# Tuning a helical minibinder against methylmalonyl-CoA epimerase

The starting design is an 89-residue minibinder with three helices, modelled against a eukaryotic mitochondrial methylmalonyl-CoA epimerase. Every structure and binding effect described here comes from computation, not measurement.

Target sequence: MAAALVRLGARHVLRIRSSTSWLSRHHYSDSAWSLGRLNHVAIAVPDLTDAVKVYRDVFQAKVSEPQALPEHGVTVVFVELENTKLELLEPLGDNSPIGGYLKKKPGGGMHHVCLEVNNISEAMKTLQEKKVKVLDPEPKIGAHSKPVVFLHPKDCGGVLVELEEA

Starting binder: SPRVAYEEVRDVANPGIEAILARHDREMEAAGGSEEREGEAFARLQRRLQEAANEYVDAASDQLSEAEQAEYKERLFNWALPLLRFHLV

Predicted structure:
């Protein structure tokens, strides 16, 4: 029986039962794809100017200029954090896709989370094999110029999940 | 230039698309948590959205070239996806 080496800087009894296979299993998936970072949380808001005031003036956050996306029927503002961003979405146009949502939730609310994947095509294959409903028939180039798909919230614990290739 | 704008076709289609989304809610509820029945409801949703995009554009086809009809069908189906995303939440 051998003692392992503890790396945190003290002279000490070493305990050695390290297993290279444990580290290999823990660090290397046999999957053709892997989940990465939280790319963003999207938040629907009835009024972007009012929402931005909270983040900019109360939270003192770094906030982007508004970007109109008329083909998507929204205006977007990004709130930059150290490790992710918030995506604030306001209706743009008379028939914005946010309109029905805001009738149900007039104050707005969290809309979806975006999780990075290293290979969206391989992720799609796994999702189809596991019978997770993918809302998009094929990945589309999203607002960040990367392929994205959305997953049905019923299969994701009630959360609308976006996958974006990193 | 087309004799009818894409946005005019989209705005006419939106209530019908919203009705399809509401139908999906009822079919998911009726599925009672059965994964097989939920999958069937989702397949019907996908089919109905594509059919609606085709049908609303076809209703304006005498005002559109063949190329414009194909473009509008793709755009309208891709518009239905944001509506679906906001509906499901």
């Amino acid at each position: 029986m051998a003692a392992a080496l503890v790396r945190l800087g003290a002279r000490h009894v070493l305990r050695i039962r390290s297993s290279t296979s444990w580290l290999s299993r823990h660090h290397y998936s046999d999957s053709a794809w892997s989940l990465g970072r939280l790319n963003h949380v999207a938040i629907a808001v009835p009024d972007l100017t009012d929402a931005v005031k909270v983040y900019r003036d109360v939270f003192q956050a770094k906030v982007s200029e508004p970007q109109a996306l008329p083909e998507h029927g929204v205006t977007v503002v990004f709130v930059e954090l150290e490790n992710t961003k918030l995506e604030l979405l306001e209706p743009l146009g008379d028939n914005s896709p946010i309109g029905g949502y805001l009738k149900k939730k007039p104050g707005g609310g969290m809309h979806h989370v975006c999780l990075e994947v290293n290979n969206i095509s391989e992720a799609m294959k796994t999702l189809q094999e596991k019978k997770v409903k993918v809302l998009d028939p094929e990945p589309k180039i999203g607002a960040h110029s990367k392929p994205v798909v959305f997953l049905h919230p019923k299969d994701c614990g009630g959360v609308l999940v976006e996958l974006e290739e990193a | 230039s087309p004799r009818v704008a894409y946005e005019e076709v989209r705005d006419v289609a939106n209530p019908g698309i919203e009705a399809i989304l509401a139908r999906h809610d009822r079919e998911m509820e009726a599925a009672g948590g059965s994964e097989e029945r939920e999958g069937e409801a989702f397949a019907r949703l996908q089919r109905r959205l594509q059919e609606a995009a085709n049908e609303y554009v076809d209703a304006a086809s005498d005002q559109l070239s063949e190329a414009e009809q194909a473009e509008y069908k793709e755009r309208l189906f891709n518009w239905a996806l944001p509506l679906l995303r906001f509906h499901l939440v």

The end of binder helix 3 lies across the target from Pro97 and Tyr101 to Leu135 and Asp136. Helix 2 meets the target's Lys133 to Leu135, His152 and Lys154, while helix 1 reaches its Asn95, His152 and Lys154.

## 1. What does H24Y do in helix 1?

H24Y is predicted to destabilize the complex severely. The binder's His24 hydrogen-bonds to target His152, whereas the tyrosine mutant has no reliable placement. Tyrosine is longer, so it probably cannot put its polar group where the imidazole does.

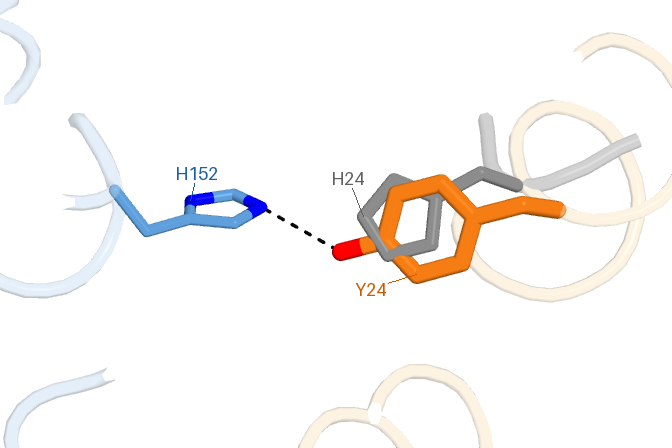
H24Y beside target His152, with the old side chain gray, the new one orange and the target blue. In every panel, a dashed line is a polar contact in that particular model; a bond that most other predictions lack is treated as absent in the text.

## 2. How does R75V+R85E fare in helix 3?

The pair ranks far lower, and its docking is uncertain. Binder Arg75 forms a salt bridge with target Glu71. Arg85 forms one with Asp136, hydrogen-bonds to the His111 backbone and rests against Phe150 and Leu160. Valine removes a charge and glutamate could repel Asp136, but their separate costs are unknown.

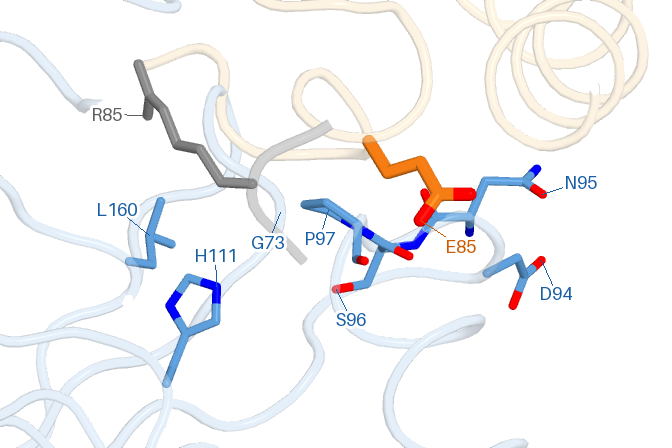
R85E overlaid on the earlier pose, with target residues including Pro97, His111 and Leu160.

## 3. What follows from F42K in helix 2?

Predicted affinity decreases sharply with F42K. The binder's Phe42 nestles among target Lys133, Val134, Leu135 and His152, and with lysine the model finds no convincing fit. A flexible cation is likely a poor substitute for a flat, nonpolar ring, especially beside Lys133.

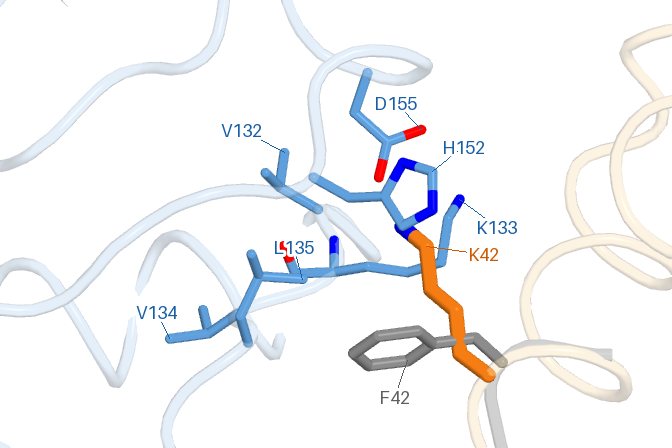
F42K overlaid on the earlier pose, near target Lys133, Val134, Leu135 and His152.

## 4. What is the effect of E38H+V89F?

This mutant is computed to be strongly unfavorable, with no settled orientation. In helix 2, binder Glu38 pairs with target Lys154, though near the like-charged Asp155. The terminal Val89 touches Tyr101, His111 and Leu160 and makes a backbone hydrogen bond with Lys105. Losing the acid, crowding the terminus or both could be responsible.

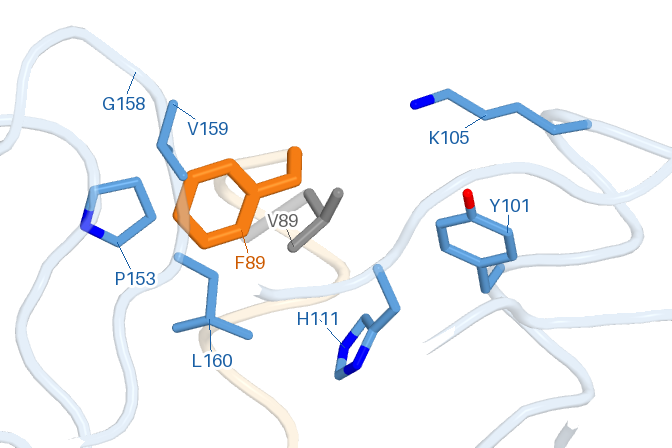
V89F overlaid on the earlier pose, near target Tyr101, Lys105, His111 and Leu160.

## 5. Where does V12A rank?

V12A ranks higher and becomes the current lead. Neither side chain at this helix 1 position keeps hold of the target, so contacts do not explain the gain. Alanine's greater helix propensity might contribute.

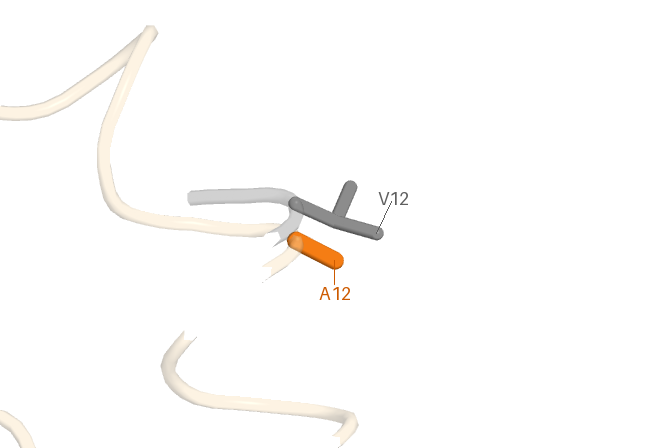
V12A, with no target residue near enough to draw.

## 6. How does G16A+H24Y compare with the current lead?

It is far inferior by the score and cannot be placed with confidence. Binder Gly16, in helix 1, has no lasting target contact, while His24 again gives up its bond to target His152. H24Y alone is damaging in mutant 1, so G16A need not be at fault.

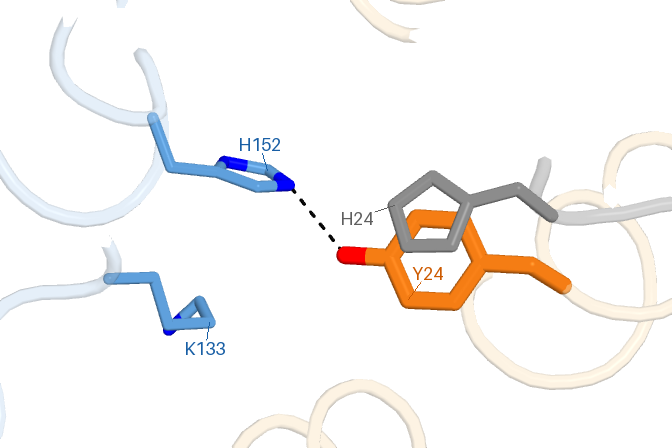
H24Y with target Lys133 and His152.

## 7. What happens with M28Y+E35K?

These mutations are predicted to destabilize the complex greatly, leaving its geometry in doubt. Binder Met28 in helix 1 leans on target Lys154, and Glu35 in helix 2 just grazes Lys130 and Lys131. A bulky ring may fit poorly, or a new lysine may be repelled by this basic surface.

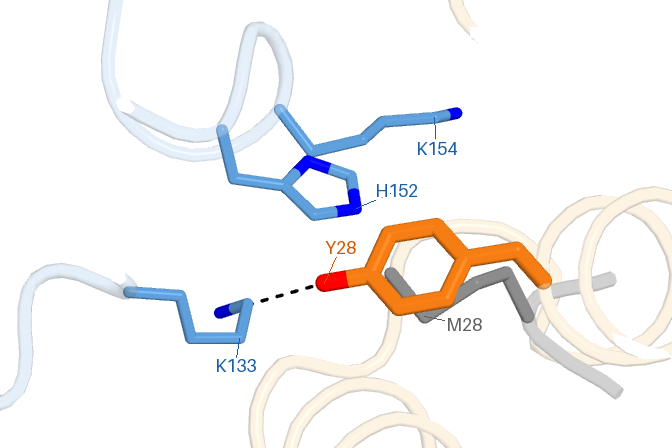
M28Y with target Lys133, His152 and Lys154.

## 8. What does H24Y do alongside Ala12?

The mutant ranks far below the current lead. Once more, replacing the binder's hydrogen-bond partner for target His152 leaves no trustworthy pose. Tyrosine appears unsuitable whether position 12 holds valine or alanine.

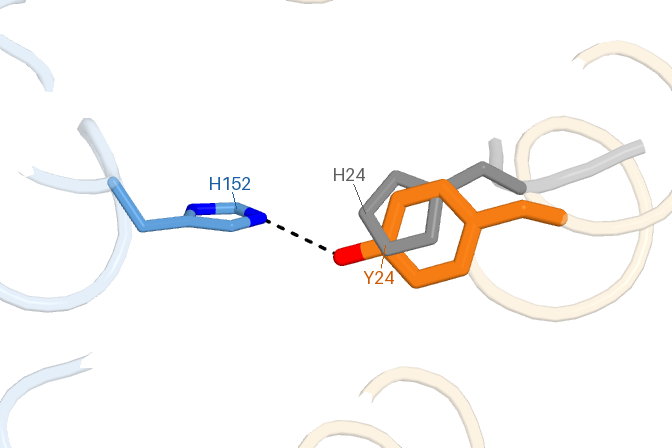
H24Y next to target His152.

## 9. How does H24T+L83V perform?

Predicted affinity decreases steeply, and the binding mode is unresolved. Threonine may be too short to replace the binder's His24 opposite target His152. In helix 3, valine may cover target Pro97 less well than Leu83 does. Neither mutation is tested alone.

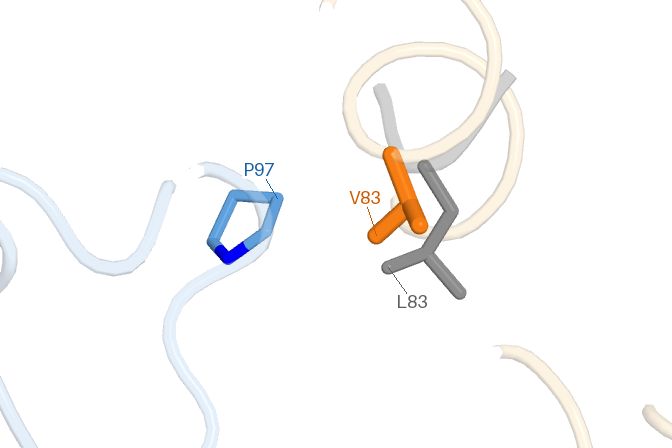
L83V with target Pro97.

## 10. What comes of F77V in helix 3?

F77V is computed to be highly unfavorable. The binder's Phe77 lies against target Pro137, but valine keeps no consistent contact. Aromatic rings stack well on proline, and the short side chain probably cannot span the gap.

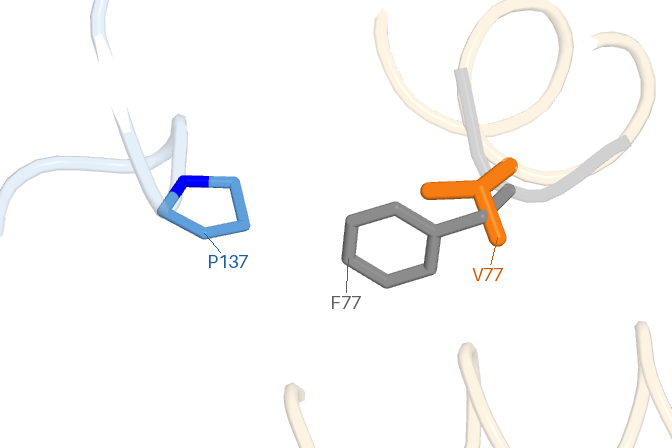
F77V with target Pro137.

## 11. Where does E38M+L88M land?

It ranks much lower, without a dependable docking. In the current lead, binder Glu38 forms salt bridges with target Lys133 and Lys154, which methionine cannot make. Leu88 in helix 3 fits against Leu135, His152 and Pro153, where a more flexible chain may sit less snugly. Either change could account for the drop.

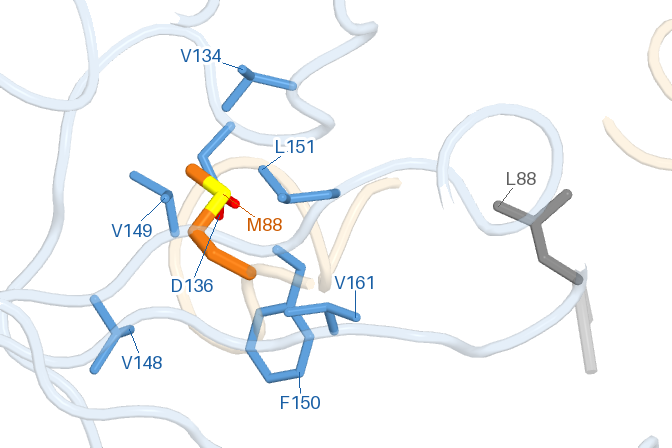
L88M overlaid on the earlier pose, with target residues including Val134, Phe150 and Leu151.

## 12. What does F42W+R85I bring?

The combination is far inferior by the score, and no clear pose emerges. Tryptophan may overfill the site of binder Phe42 beside target Leu135 and His152. Isoleucine cannot reproduce the salt bridge from Arg85 to target Asp136. Their contributions cannot be separated.

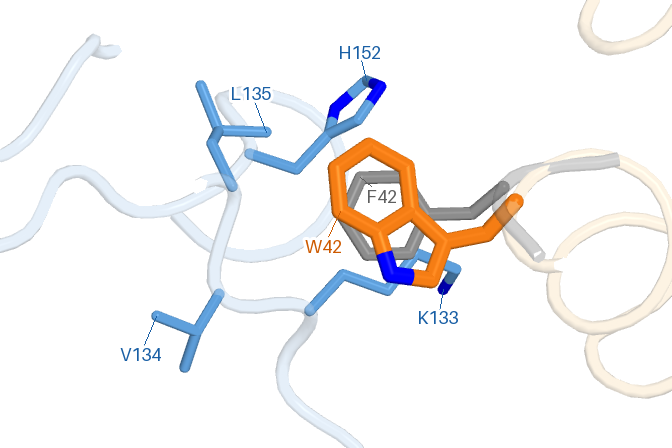
F42W with target Lys133, Val134, Leu135 and His152.

## 13. How does D25G affect the design?

D25G is predicted to destabilize the complex heavily, and the placement becomes unreliable. Binder Asp25 has no persistent target contact to explain this. Glycine may loosen helix 1 right beside His24.

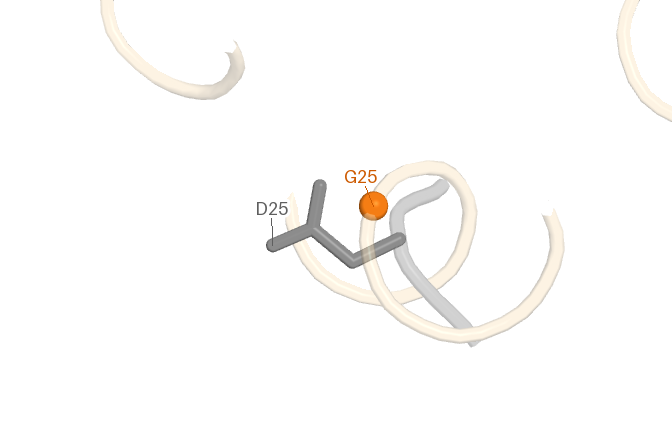
D25G, with no target residue within drawing range.

## 14. What is the result of A12V+E68D?

Predicted affinity is essentially unchanged, and the current lead keeps Ala12. Binder positions 12 and 68, the latter in helix 3, lack stable target contacts before and after. Restoring valine carries no evident cost here, so either E68D compensates or alanine's advantage is not robust.

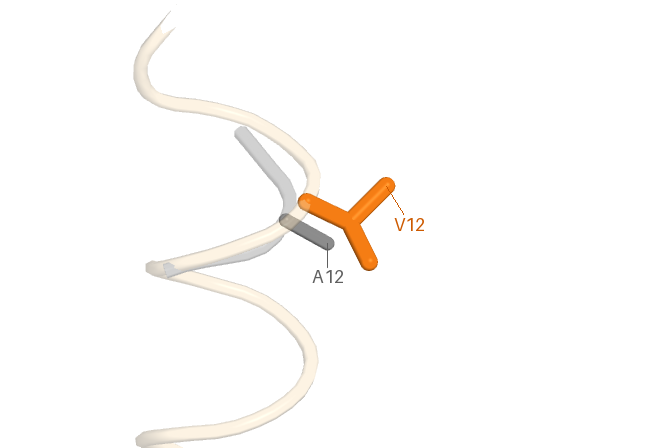
A12V, with no target residue close enough to show.

## 15. How does P82I+L83M fare in helix 3?

The pair is superior by the score and becomes the current lead, retaining Ala12. Binder Pro82 touches target Pro97, while Ile82 also reaches His72. Met83 stays on Pro97, as leucine does. Broader nonpolar coverage and a helix freed of proline may help, though neither mutation can take the credit alone.

Elsewhere, binder Gln46 gains a hydrogen bond to the target's Val134 backbone, and Phe86 meets target Leu89. Binder Glu38 loses its bridge to Lys133 but escapes Asp155, and Arg85 leaves Leu160.

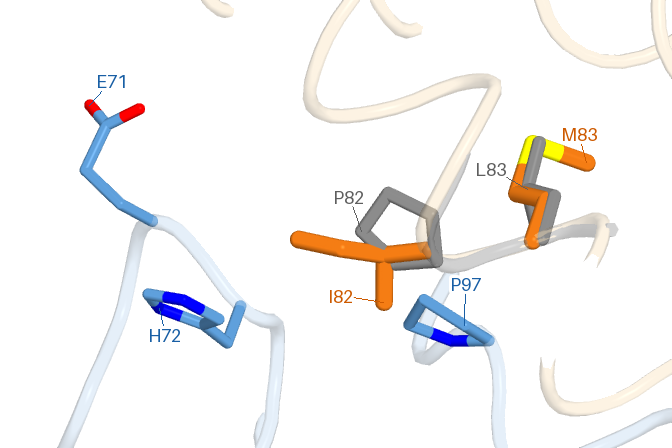
P82I+L83M with target Glu71, His72 and Pro97.

## 16. What does L81I change in helix 3?

L81I ranks about level with the current lead and is not kept. The binder's Leu81 rests on target Asp136, whereas isoleucine rests on Leu135. The isomers seem to trade one contact for another of similar worth.

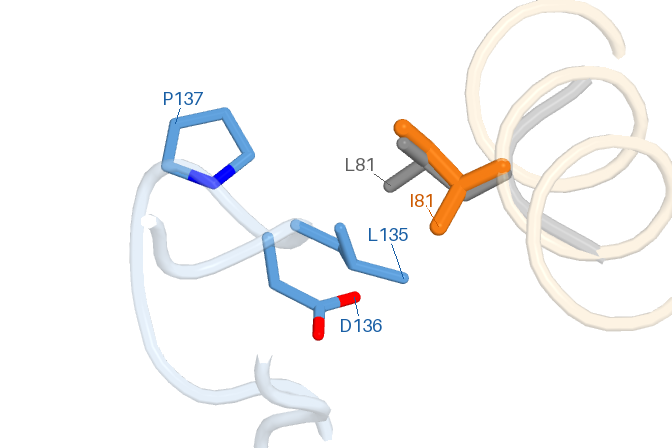
L81I with target Leu135, Asp136 and Pro137.

## 17. How does M28H compare?

M28H is computed to be roughly neutral, so Met28 stays. Histidine only brushes target Lys154, where methionine packs against it, and binder Asn14 gains contact with target Asn95. The Met28 contact may be dispensable, or the new one may offset its loss.

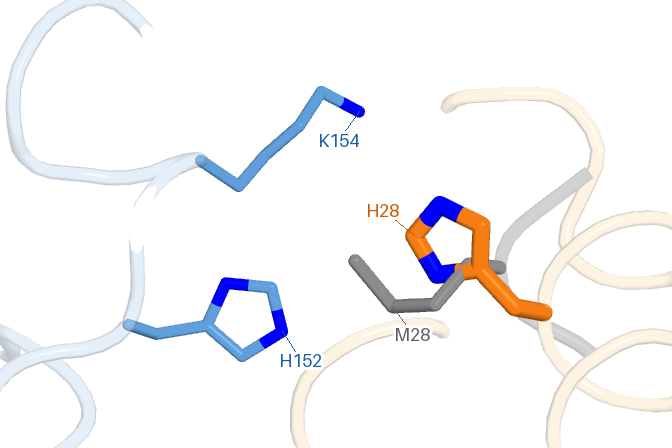
M28H with target His152 and Lys154.

## What does this target want from a binder?

The best design is mutant 15, carrying V12A+P82I+L83M. It ranks far higher than the start, and its interface is predicted with confidence.

Final binder: SPRVAYEEVRDAANPGIEAILARHDREMEAAGGSEEREGEAFARLQRRLQEAANEYVDAASDQLSEAEQAEYKERLFNWALIMLRFHLV

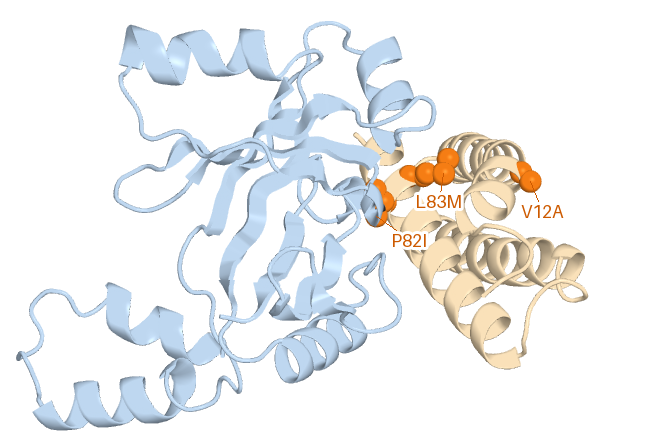
The final complex, with the target pale blue, the binder pale orange and side chains that differ from the start as orange spheres.

The predictions favor phenylalanine at binder positions 42 and 77, against the target's Leu135 region and Pro137, and histidine at 24, facing His152. Single mutations support each of these. They also favor Ile82 and Met83 together over target Pro97, within a nonpolar stretch whose Phe86, Leu88 and Val89 extend to the target's Tyr101, Pro153 and Leu160.

The modelled interface matches charges too: binder Glu38 with target Lys154, Arg75 with Glu71, and Arg85 with Asp136. Keeping these is prudent, although each is altered only in double mutants. Binder positions 12, 28, 68 and 81 tolerate some variation.

The predictions argue most directly against tyrosine at binder position 24, lysine at 42, valine at 77 and glycine at 25, where even a residue without steady target contact appears to matter.